# Mutations in a minibinder against a Bacillaceae BMP family ABC transporter substrate-binding protein

The target was a BMP family ABC transporter substrate-binding protein from Bacillaceae.

Target sequence: MRRRFFQIATVSLIASLTLTSCANRNNNISASEKEKENDFKIGIVMGKTEIHDKGFNQAVWDGIIETGKKHGWKENKNYVKTDAPTDKAAKKELMKYAKKKYDLTFGIGYSFQKAISEVASKEKKSDFVIIDGIVEKPNVVSVTYREEQSAFLAGIAAAMNTKTHKIGFIGGTKDPFIKRFEYGFKAGVMSVDPKIKVLTEFANSFDKPADGSKLAKTLYNDKGVDIIFQVAGKTGLGVFTEAKKLKKNGKKVWVIGVDRDQYKQGLPENVTLTSAIKRIDKGVDEVITKSLKGNFQGGRILRWGIKENGVDLAKTDKNLNKDTKEQVDLYKANIRTGHIEVPETKKDFDNFSPTKPEKAEIKKKKVKIGK

Starting minibinder sequence: EDEEDREWIRRLLLRQIQLFPPGSPDYEFIARLLEALAARHPPEEVFSRYFAYLNNPGDIDDYFNF

In silico complex, binder last:
Amino acid sequence: MRRRFFQIATVSLIASLTLTSCANRNNNISASEKEKENDFKIGIVMGKTEIHDKGFNQAVWDGIIETGKKHGWKENKNYVKTDAPTDKAAKKELMKYAKKKYDLTFGIGYSFQKAISEVASKEKKSDFVIIDGIVEKPNVVSVTYREEQSAFLAGIAAAMNTKTHKIGFIGGTKDPFIKRFEYGFKAGVMSVDPKIKVLTEFANSFDKPADGSKLAKTLYNDKGVDIIFQVAGKTGLGVFTEAKKLKKNGKKVWVIGVDRDQYKQGLPENVTLTSAIKRIDKGVDEVITKSLKGNFQGGRILRWGIKENGVDLAKTDKNLNKDTKEQVDLYKANIRTGHIEVPETKKDFDNFSPTKPEKAEIKKKKVKIGK
Amino acid sequence: EDEEDREWIRRLLLRQIQLFPPGSPDYEFIARLLEALAARHPPEEVFSRYFAYLNNPGDIDDYFNF
């Protein structure tokens, strides 16, 4: 008797919220909601000292622009980009947007963790977003990606396409973020054929293309590698340069891109096998959309993996044959369901046993959600 | 420490609780955290429990060892 009466009161409360939401969605956003949307303000603070990312900053900015187009927003009215090359500059610019009562302030990259943590504690009524970092504060959302999962798919593609059975990995540095790519990539290769050798090099830079070219030359020419997955920022562009030279001279070599679709980086020689990508645009759009709806989830860590359609191989897949695409899709489905767990630490990788993917009864609509 | 931090965490929890149906595990968890704030538990401890639960959900009883 008491539980049924209590549940009736609960239903009435839910129905009230539902009716308000439906009315606002149905015909016209209220005048007040339309004014909030038109006056929505986003500050974006970027670091020039980001070790891994002129491509990363571009991907964030492109995501902001794309979301802004959906809402009729204008640069320098609704969203503003500022460069902050130092921690002191980062704190200053974050504080400025908070004091101006911007609806969201973004810090772009891991290096913003300290600055956002300090500013968020001082500006408790402001909302902050960090991309590729984690900040434990009530007014901060952290957006991260499961890049080890897309690196795993890249490993599948590499293992199925190598002719020399020797595959290279070039990382920018040995930091934990780069190591996740390495472990995921190696696990993907092992899942296809554990006899394939993966040779790892670290350039110890993210901004020296010549160092990438030198390492690539050694791997391709001296070590018999025919496919390199590079995770080294601008240094990785040097891998494309070397692969193009070798392809011009008749050698069959491939590069796998990272973060963005790097098909064009392999042109005109066509050396891009595929790219391991992350959907920074979707992560940015999700957080902005939730903030517009009054549903900013302060304290949350978004972990965008295959299940969330946050990481994948690039849509430009002209250099992957049918069998490779089918295997990639099968492994992706098994990662989405949790049947395959991709290692992300040294401990996880050392304990990794390759599992053959199972065919699930996958209906067309469910299989297409990753798109 | 203070009433400013306590009000800060209370505002967070009040915003978040309305995202869940009353009686759901998530609703109950947040309601218990609001009770802990009212019972004068330190706001940083309440937030730490919220953060741990939010980002690695499990049995809610495992999070109430104040």
């Amino acid at each position: 008797m008491r539980r049924r009466f209590f549940q009736i009161a609960t239903v009435s409360l839910i129905a009230s919220l539902t009716l308000t939401s439906c009315a606002n969605r149905n015909n016209n956003i209220s005048a007040s909601e339309k004014e909030k949307e038109n006056d929505f303000k986003i500050g974006i603070v970027m670091g020039k000292t980001e070790i891994h990312d002129k491509g990363f900053n571009q991907a964030v900015w492109d995501g902001i622009i794309e979301t802004g187009k959906k809402h009729g927003w204008k640069e320098n009215k609704n969203y503003v980009k500022t460069d902050a090359p130092t921690d002191k500059a980062a704190k200053k610019e974050l504080m400025k947007y908070a004091k101006k009562k911007y609806d969201l302030t973004f810090g772009i990259g891991y290096s913003f963790q300290k600055a956002i943590s300090e500013v968020a504690s001082k500006e408790k009524k402001s909302d902050f977003v960090i991309i590729d970092g984690i900040v434990e504060k009530p007014n901060v959302v952290s957006v991260t990606y499961r890049e080890e999962q897309s690196a795993f798919l890249a490993g599948i593609a590499a293992a199925m396409n190598t002719k020399t059975h020797k595959i290279g990995f070039i990382g920018g540095t040995k930091d934990p973020f780069i190591k996740r790519f390495e472990y995921g990539f190696k696990a993907g290769v092992m899942s296809v054929d554990p006899k394939i050798k993966v040779l790892t090099e670290f350039a110890n830079s993210f901004d020296k293309p010549a160092d990438g070219s030198k390492l690539a030359k050694t791997l391709y020419n001296d070590k018999g590698v025919d496919i390199i997955f590079q995770v080294a920022g601008k240094t990785g562009l040097g891998v494309f340069t070397e692969a193009k030279k070798l392809k011009k001279n008749g050698k069959k070599v491939w590069v796998i891109g990272v973060d963005r679709d790097q098909y064009k980086q392999g042109l005109p020689e066509n050396v891009t096998l595929t790219s391991a990508i992350k959907r920074i645009d979707k992560g940015v759009d999700e957080v902005i959309t939730k903030s517009l709806k009054g549903n900013f989830q302060g304290g949350r860590i978004l972990r965008w993996g295959i299940k969330e359609n946050g990481v994948d191989l690039a849509k430009t897949d002209k250099n992957l044959n049918k069998d490779t695409k089918e295997q990639v899709d099968l492994y992706k489905a098994n990662i989405r369901t949790g049947h395959i767990e991709v290692p992300e630490t040294k401990k996880d990788f050392d304990n990794f046993s390759p599992t053959k993917p199972e065919k699930a009864e996958i209906k067309k609509k469910k299989v297409k959600i990753g798109k | 420490e203070d009433e400013e931090d306590r009000e800060w965490i209370r505002r967070l929890l009040l915003r978040q609780i309305q995202l869940f149906p009353p009686g759901s595990p998530d609703y109950e968890f947040i309601a218990r955290l609001l009770e802990a704030l009212a019972a004068r538990h330190p706001p940083e401890e309440v937030f730490s429990r919220y953060f741990a639960y939010l980002n690695n959900p499990g049995d809610i009883d495992d999070y109430f060892n104040f």

All structures and binding outcomes were computed predictions, and none was tested by experiment.

## Helices 1 and 3 and the adjoining loops

Once W8L/P22L/N55Y was introduced into the starting design, predicted binding became far weaker. Binder W8, in helix 1, had rested against target A120, S121, K124, P138 and N139 and hydrogen-bonded to the K124 backbone. Binder N55, in helix 3, had hydrogen-bonded to the backbone of target G299 and I301, while loop residue P22 had no stable contact. The variant could not be placed reliably on the target. Losing the broad indole or the asparagine amide was a plausible cause, but the mutations were not separated.

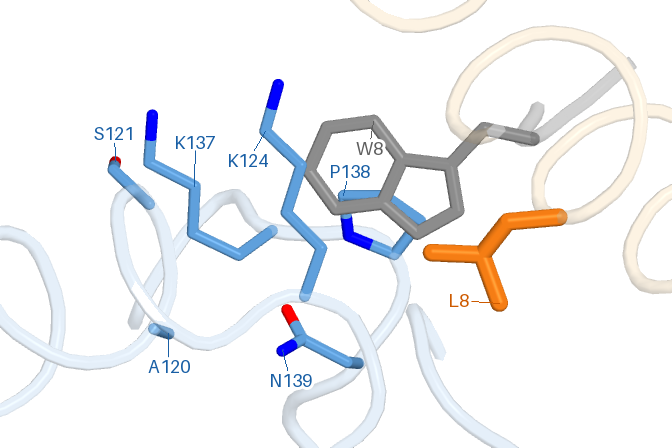
W8L, with the old side chain in gray, the new one in orange, and target residues including K124, P138 and N139 in blue. In every panel, a dashed line is a polar contact in that particular model; a bond that most other predictions lack is treated as absent in the text.

Carrying E4Y/L12I/F51L, the binder was greatly impaired in predicted binding relative to the starting design, still the incumbent. Binder E4 had touched target K124, L12 had met target P138 and G298, and F51 had covered target E136, G299 and I301. Again no dependable binding pose emerged. Positions 12 and 51 remained hydrophobic, so side-chain shape may have mattered, as may the loss of negative charge beside the target lysine.

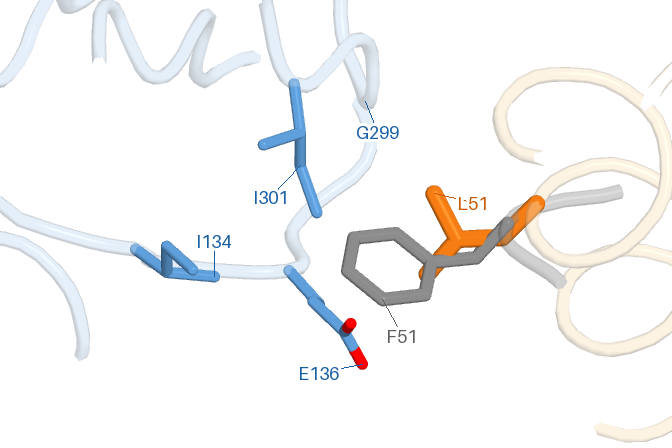
F51L beside target I134, E136, G299 and I301.

L54M alone raised predicted binding far above that of the incumbent and was carried forward. Binder L54, in helix 3, had lain against target G299 and R300, whereas methionine contacted only R300. The binder repositioned, bringing its F47 onto target G299. The flexible, unbranched methionine may have let the helix settle more favorably, although the contacts did not explain the size of the gain.

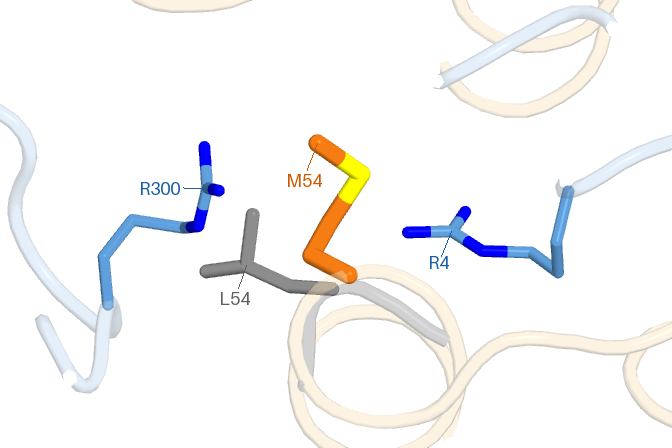
L54M with target R4 and R300, the old binder superposed on the new pose.

Modeling suggested that, upon W8D/Y53D/P57D, the L54M incumbent lost much of its affinity. Binder D8 formed a salt bridge with target K125 in place of the extensive tryptophan packing. Position 53 remained unengaged, and D57 only grazed target K371. In the altered pose, binder Y50 and N55 gained interactions with target R300, but binder R11 approached the like-charged target K125 and binder R15 lost its salt bridge to target D127. The new ion pair appeared a poor substitute for what was lost.

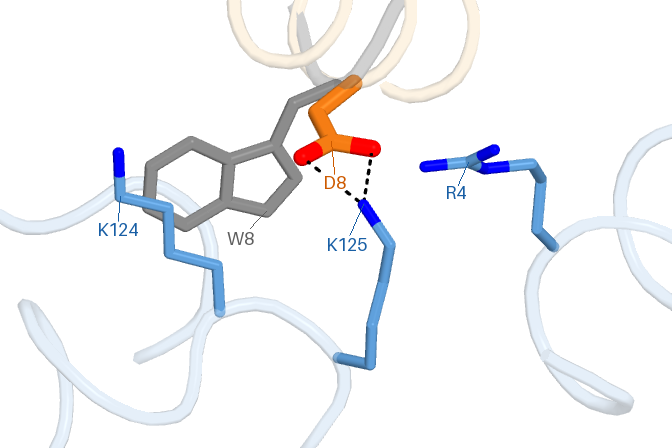
W8D with target R4, K124 and K125, the old binder superposed on the new pose.

With W8L/Y53K/N55L introduced, the design became a far weaker predicted binder than the incumbent. Binder L8 reached only target P138, and K53 made no lasting contact. Binder L55 lay against target I134 and I301, but its side chain could not hydrogen-bond to the backbone as asparagine had. Helix 1 found other polar partners as the binder moved, while giving up contacts with target D127 and N295. Hydrophobicity alone seemed insufficient at position 8, position 55 or both.

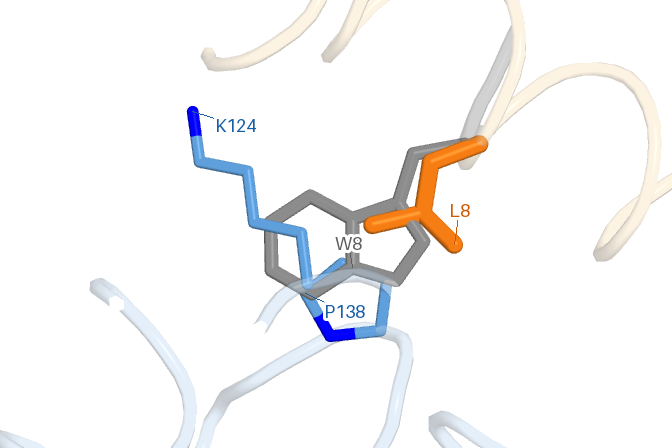
W8L with target K124 and P138, the old binder superposed on the new pose.

Carrying S24T, the binder was essentially unchanged in predicted binding, and the incumbent was retained. Neither serine nor threonine at this loop position engaged the target consistently. Although the pose moved, the added methyl group apparently contributed little.

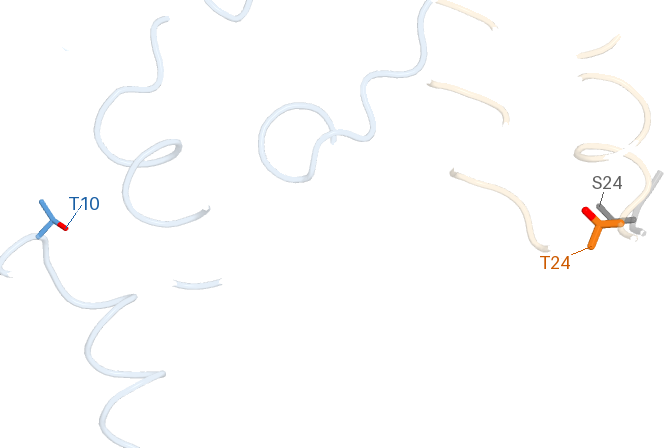
S24T with target T10.

## Position 51 and the surface around target G299

R11I/D26E/F51G put predicted binding far below that of the incumbent. Glycine removed the ring that had covered target E136, G299 and I301, and may also have destabilized helix 3. Binder I11 lost the marginal contact of arginine with target K124 and K125, while position 26, in helix 2, stayed unengaged. The shift in pose also broke the salt bridge from binder D5 to target K124 and the hydrogen bond from binder N55 to target G299.

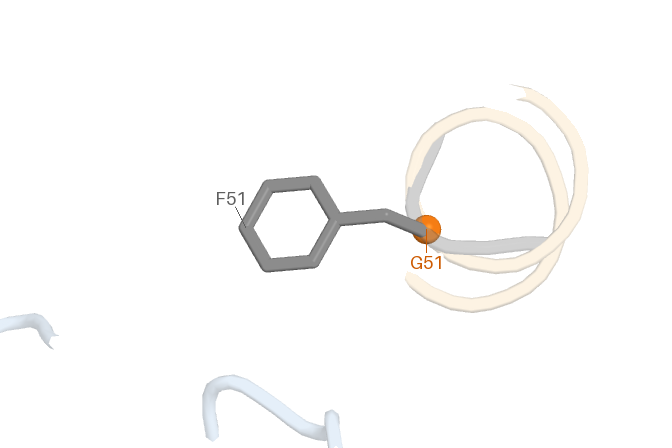
F51G, the old binder superposed on the new pose, with no target residue near enough to draw.

Modeling suggested that the binder lost affinity upon F51V/I60F. Binder V51 kept contact with target G299 but not E136 or I301, and loop position 60 had no persistent partner before or after. Binder W8 gained target K137 as the pose changed, but D5 and I9 parted from target K124 and P138, respectively. Valine was probably too short to span the surface covered by phenylalanine.

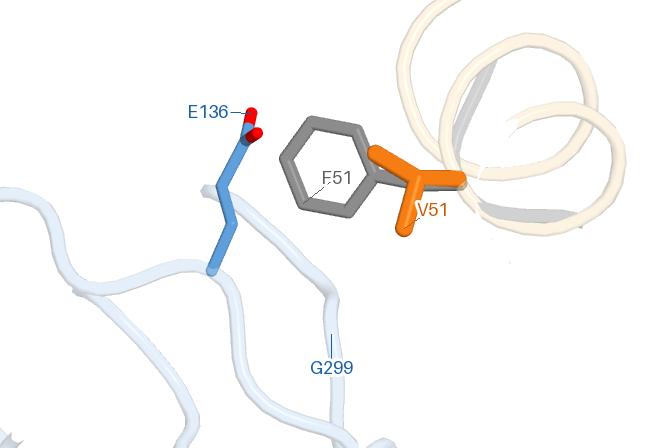
F51V with target E136 and G299, the old binder superposed on the new pose.

## Helix 1 around target P138

Once L12P/Q18K/D26E was introduced, the design became a tighter predicted binder and the new incumbent. Binder P12 preserved the leucine's contacts with target P138 and G298. Previously unengaged position 18 now hydrogen-bonded to target N295, while E26 had no regular partner. Binder W8 exchanged target A120 and its bond to the K124 backbone for K137 and a hydrogen bond to N139. Binder R15 settled against target F296, whose backbone bond to binder Q16 was lost. Proline usually disrupts helices and may here have helped reseat helix 1, but no mutation could be credited individually.

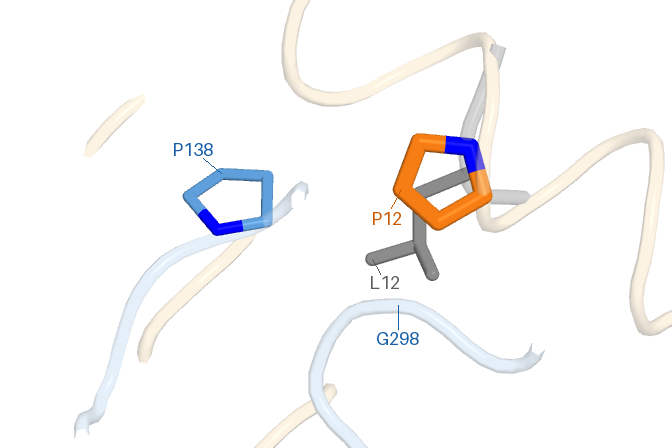
L12P with target P138 and G298, the old binder superposed on the new pose.

Carrying I9V/I60P, the binder improved on the incumbent in predicted binding, and both mutations were kept. The shorter V9 only brushed target P138, against which isoleucine had packed, and position 60 still lacked a stable contact. Hydrogen bonds from binder K18 to target N295 and from binder Y50 to the target G298 backbone disappeared. These changes did not account for the improvement.

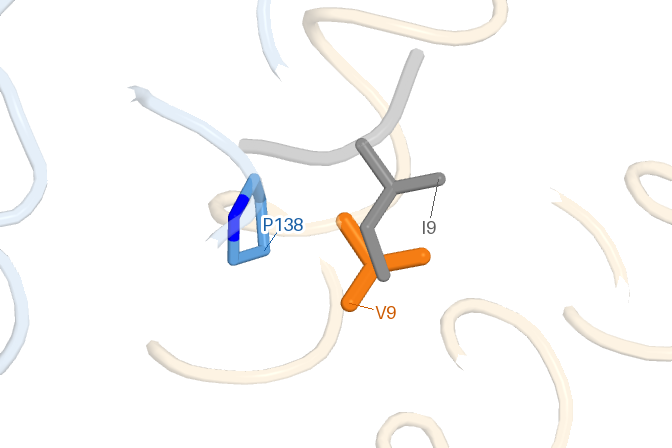
I9V beside target P138.

W8E alone lowered predicted binding relative to the new incumbent. Glutamate still touched target K124 and P138 but lost S121, K137 and N139, including the hydrogen bond to the last. Because this variant isolated position 8, it supported the inference that a broad ring suited this patch better than a smaller acidic side chain, despite the nearby target lysines.

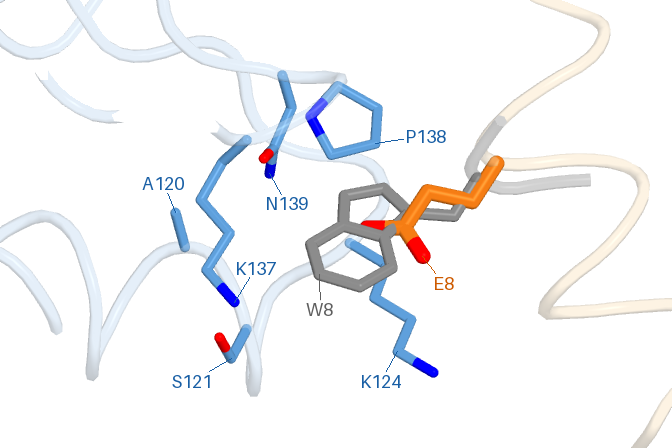
W8E among target A120, S121, K124, K137, P138 and N139.

## The aromatic positions and their neighbors

Modeling suggested that, upon F47N, the binder lost affinity for the target. Binder F47, in helix 3, had bridged target E136, K137, P138 and G299, whereas asparagine reached only P138. Binder Y50 regained its hydrogen bond to the target G298 backbone in the adjusted pose, which apparently did not offset the lost packing across these neighboring loops.

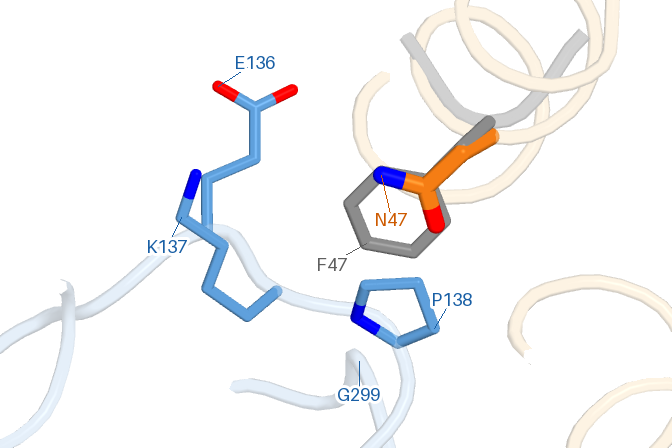
F47N with target E136, K137, P138 and G299.

F51K/M54Q brought predicted binding below that of the incumbent. Binder K51 retained target E136 but relinquished G299 and I301. Binder Q54 stayed against target R300, without the former backbone hydrogen bond, and bonded to the backbone of target G299 and I301. Binder Q16 gained a bond to target G298, while binder N55 lost its hydrogen bonds to target G299 and R300. Glutamine may have competed with its neighbor, although this could not be distinguished from the loss of the F51 ring.

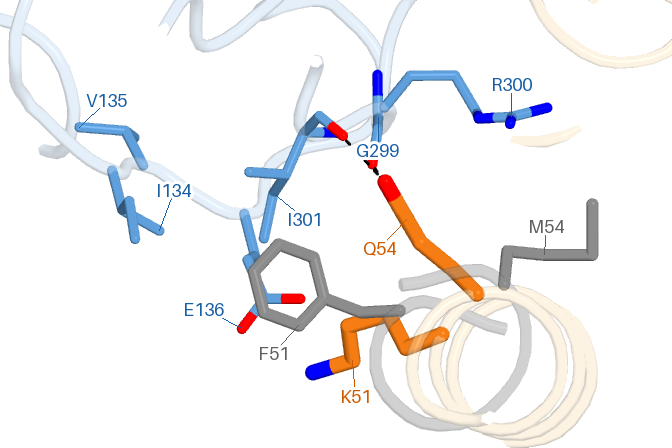
F51K/M54Q with target residues including E136, G299, R300 and I301.

With Q16F/F47Y introduced, the design became a far weaker predicted binder than the incumbent. Binder Q16 had contacted target Q297 and hydrogen-bonded to R300, whereas phenylalanine scarcely reached Q297. Binder Y47 kept target K137 and P138 and bonded to the K137 backbone, but left E136 and G299. Binder N55 also lost its hydrogen bond to target R300 as the pose moved. Either the missing amide or the added hydroxyl could have been responsible.

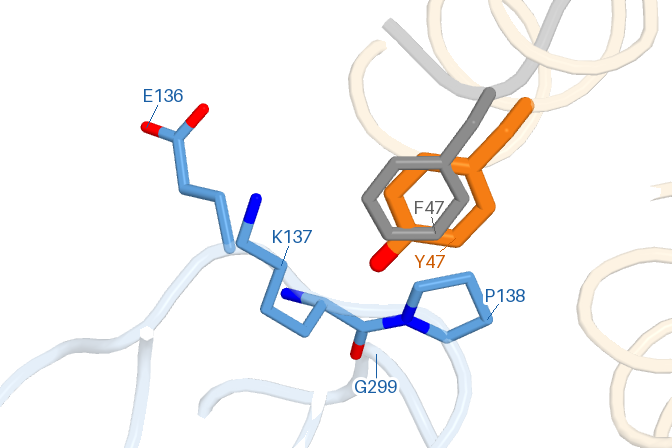
F47Y with target E136, K137, P138 and G299.

Carrying W8Y/L19E, the binder was about level with the incumbent in predicted binding, and the mutations were not adopted. Binder Y8 lost target S121 and K137, but preserved packing against K124, P138 and N139 and the N139 hydrogen bond, adding another to the A120 backbone. Binder E19 replaced leucine's packing against target N295 with a hydrogen bond and formed a salt bridge with target K290. Tyrosine appeared a workable substitute, although E19 might have masked a cost.

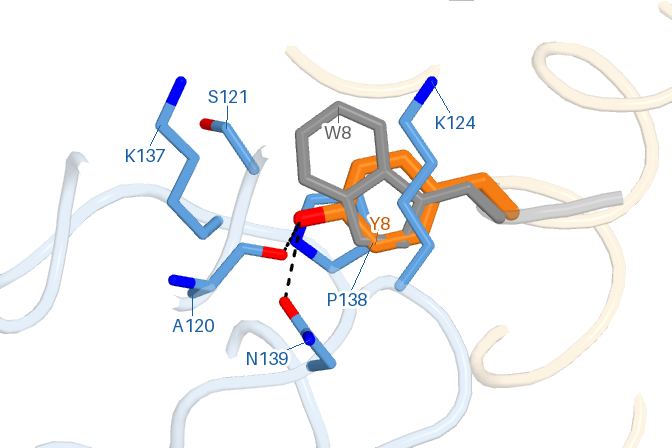
W8Y among target A120, S121, K124, K137, P138 and N139.

## The interface as a whole

The best design overall carried I9V/L12P/Q18K/D26E/L54M/I60P. Its interface was modeled with confidence, and its predicted binding far exceeded that of the starting design.

Final sequence: EDEEDREWVRRPLLRQIKLFPPGSPEYEFIARLLEALAARHPPEEVFSRYFAYMNNPGDPDDYFNF

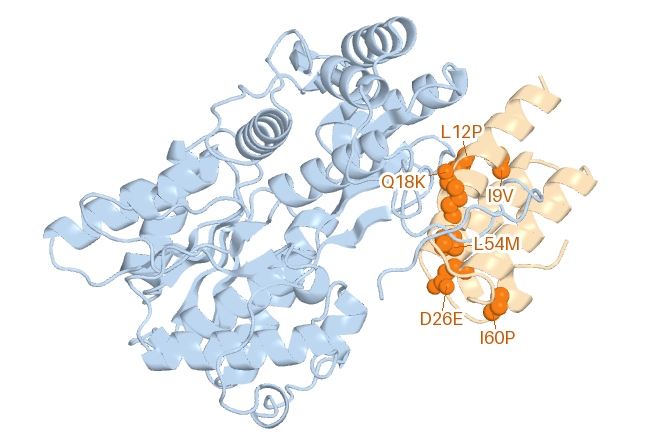
The final complex, with the target in pale blue, the binder in pale orange and side chains differing from the start as orange spheres.

On helix 1, the predictions favored a large aromatic side chain capable of hydrogen bonding at binder position 8, tryptophan or possibly tyrosine, against target K124, P138 and N139. Leucine or proline at position 12 covered target P138 and G298. In the best design, acidic binder E4 and D5 paired with target K124, basic binder R11 and R15 paired with target D127, and binder Q16 hydrogen-bonded to target R300.

On helix 3, the predictions favored phenylalanines at positions 47 and 51 to span the target loops around E136 and G299, methionine at 54 against target R300, and asparagine at 55 to bond to the target backbone at G299 and I301. The evidence was most direct for binder W8, F47 and M54, whose positions were each mutated alone.

The models argued against small or acidic side chains at position 8 and asparagine at 47. Less directly, they disfavored removing the ring at 51 or the amides at 16 and 55. New hydrogen bonds and salt bridges did not rescue predicted binding in variants that had given up an interface aromatic ring.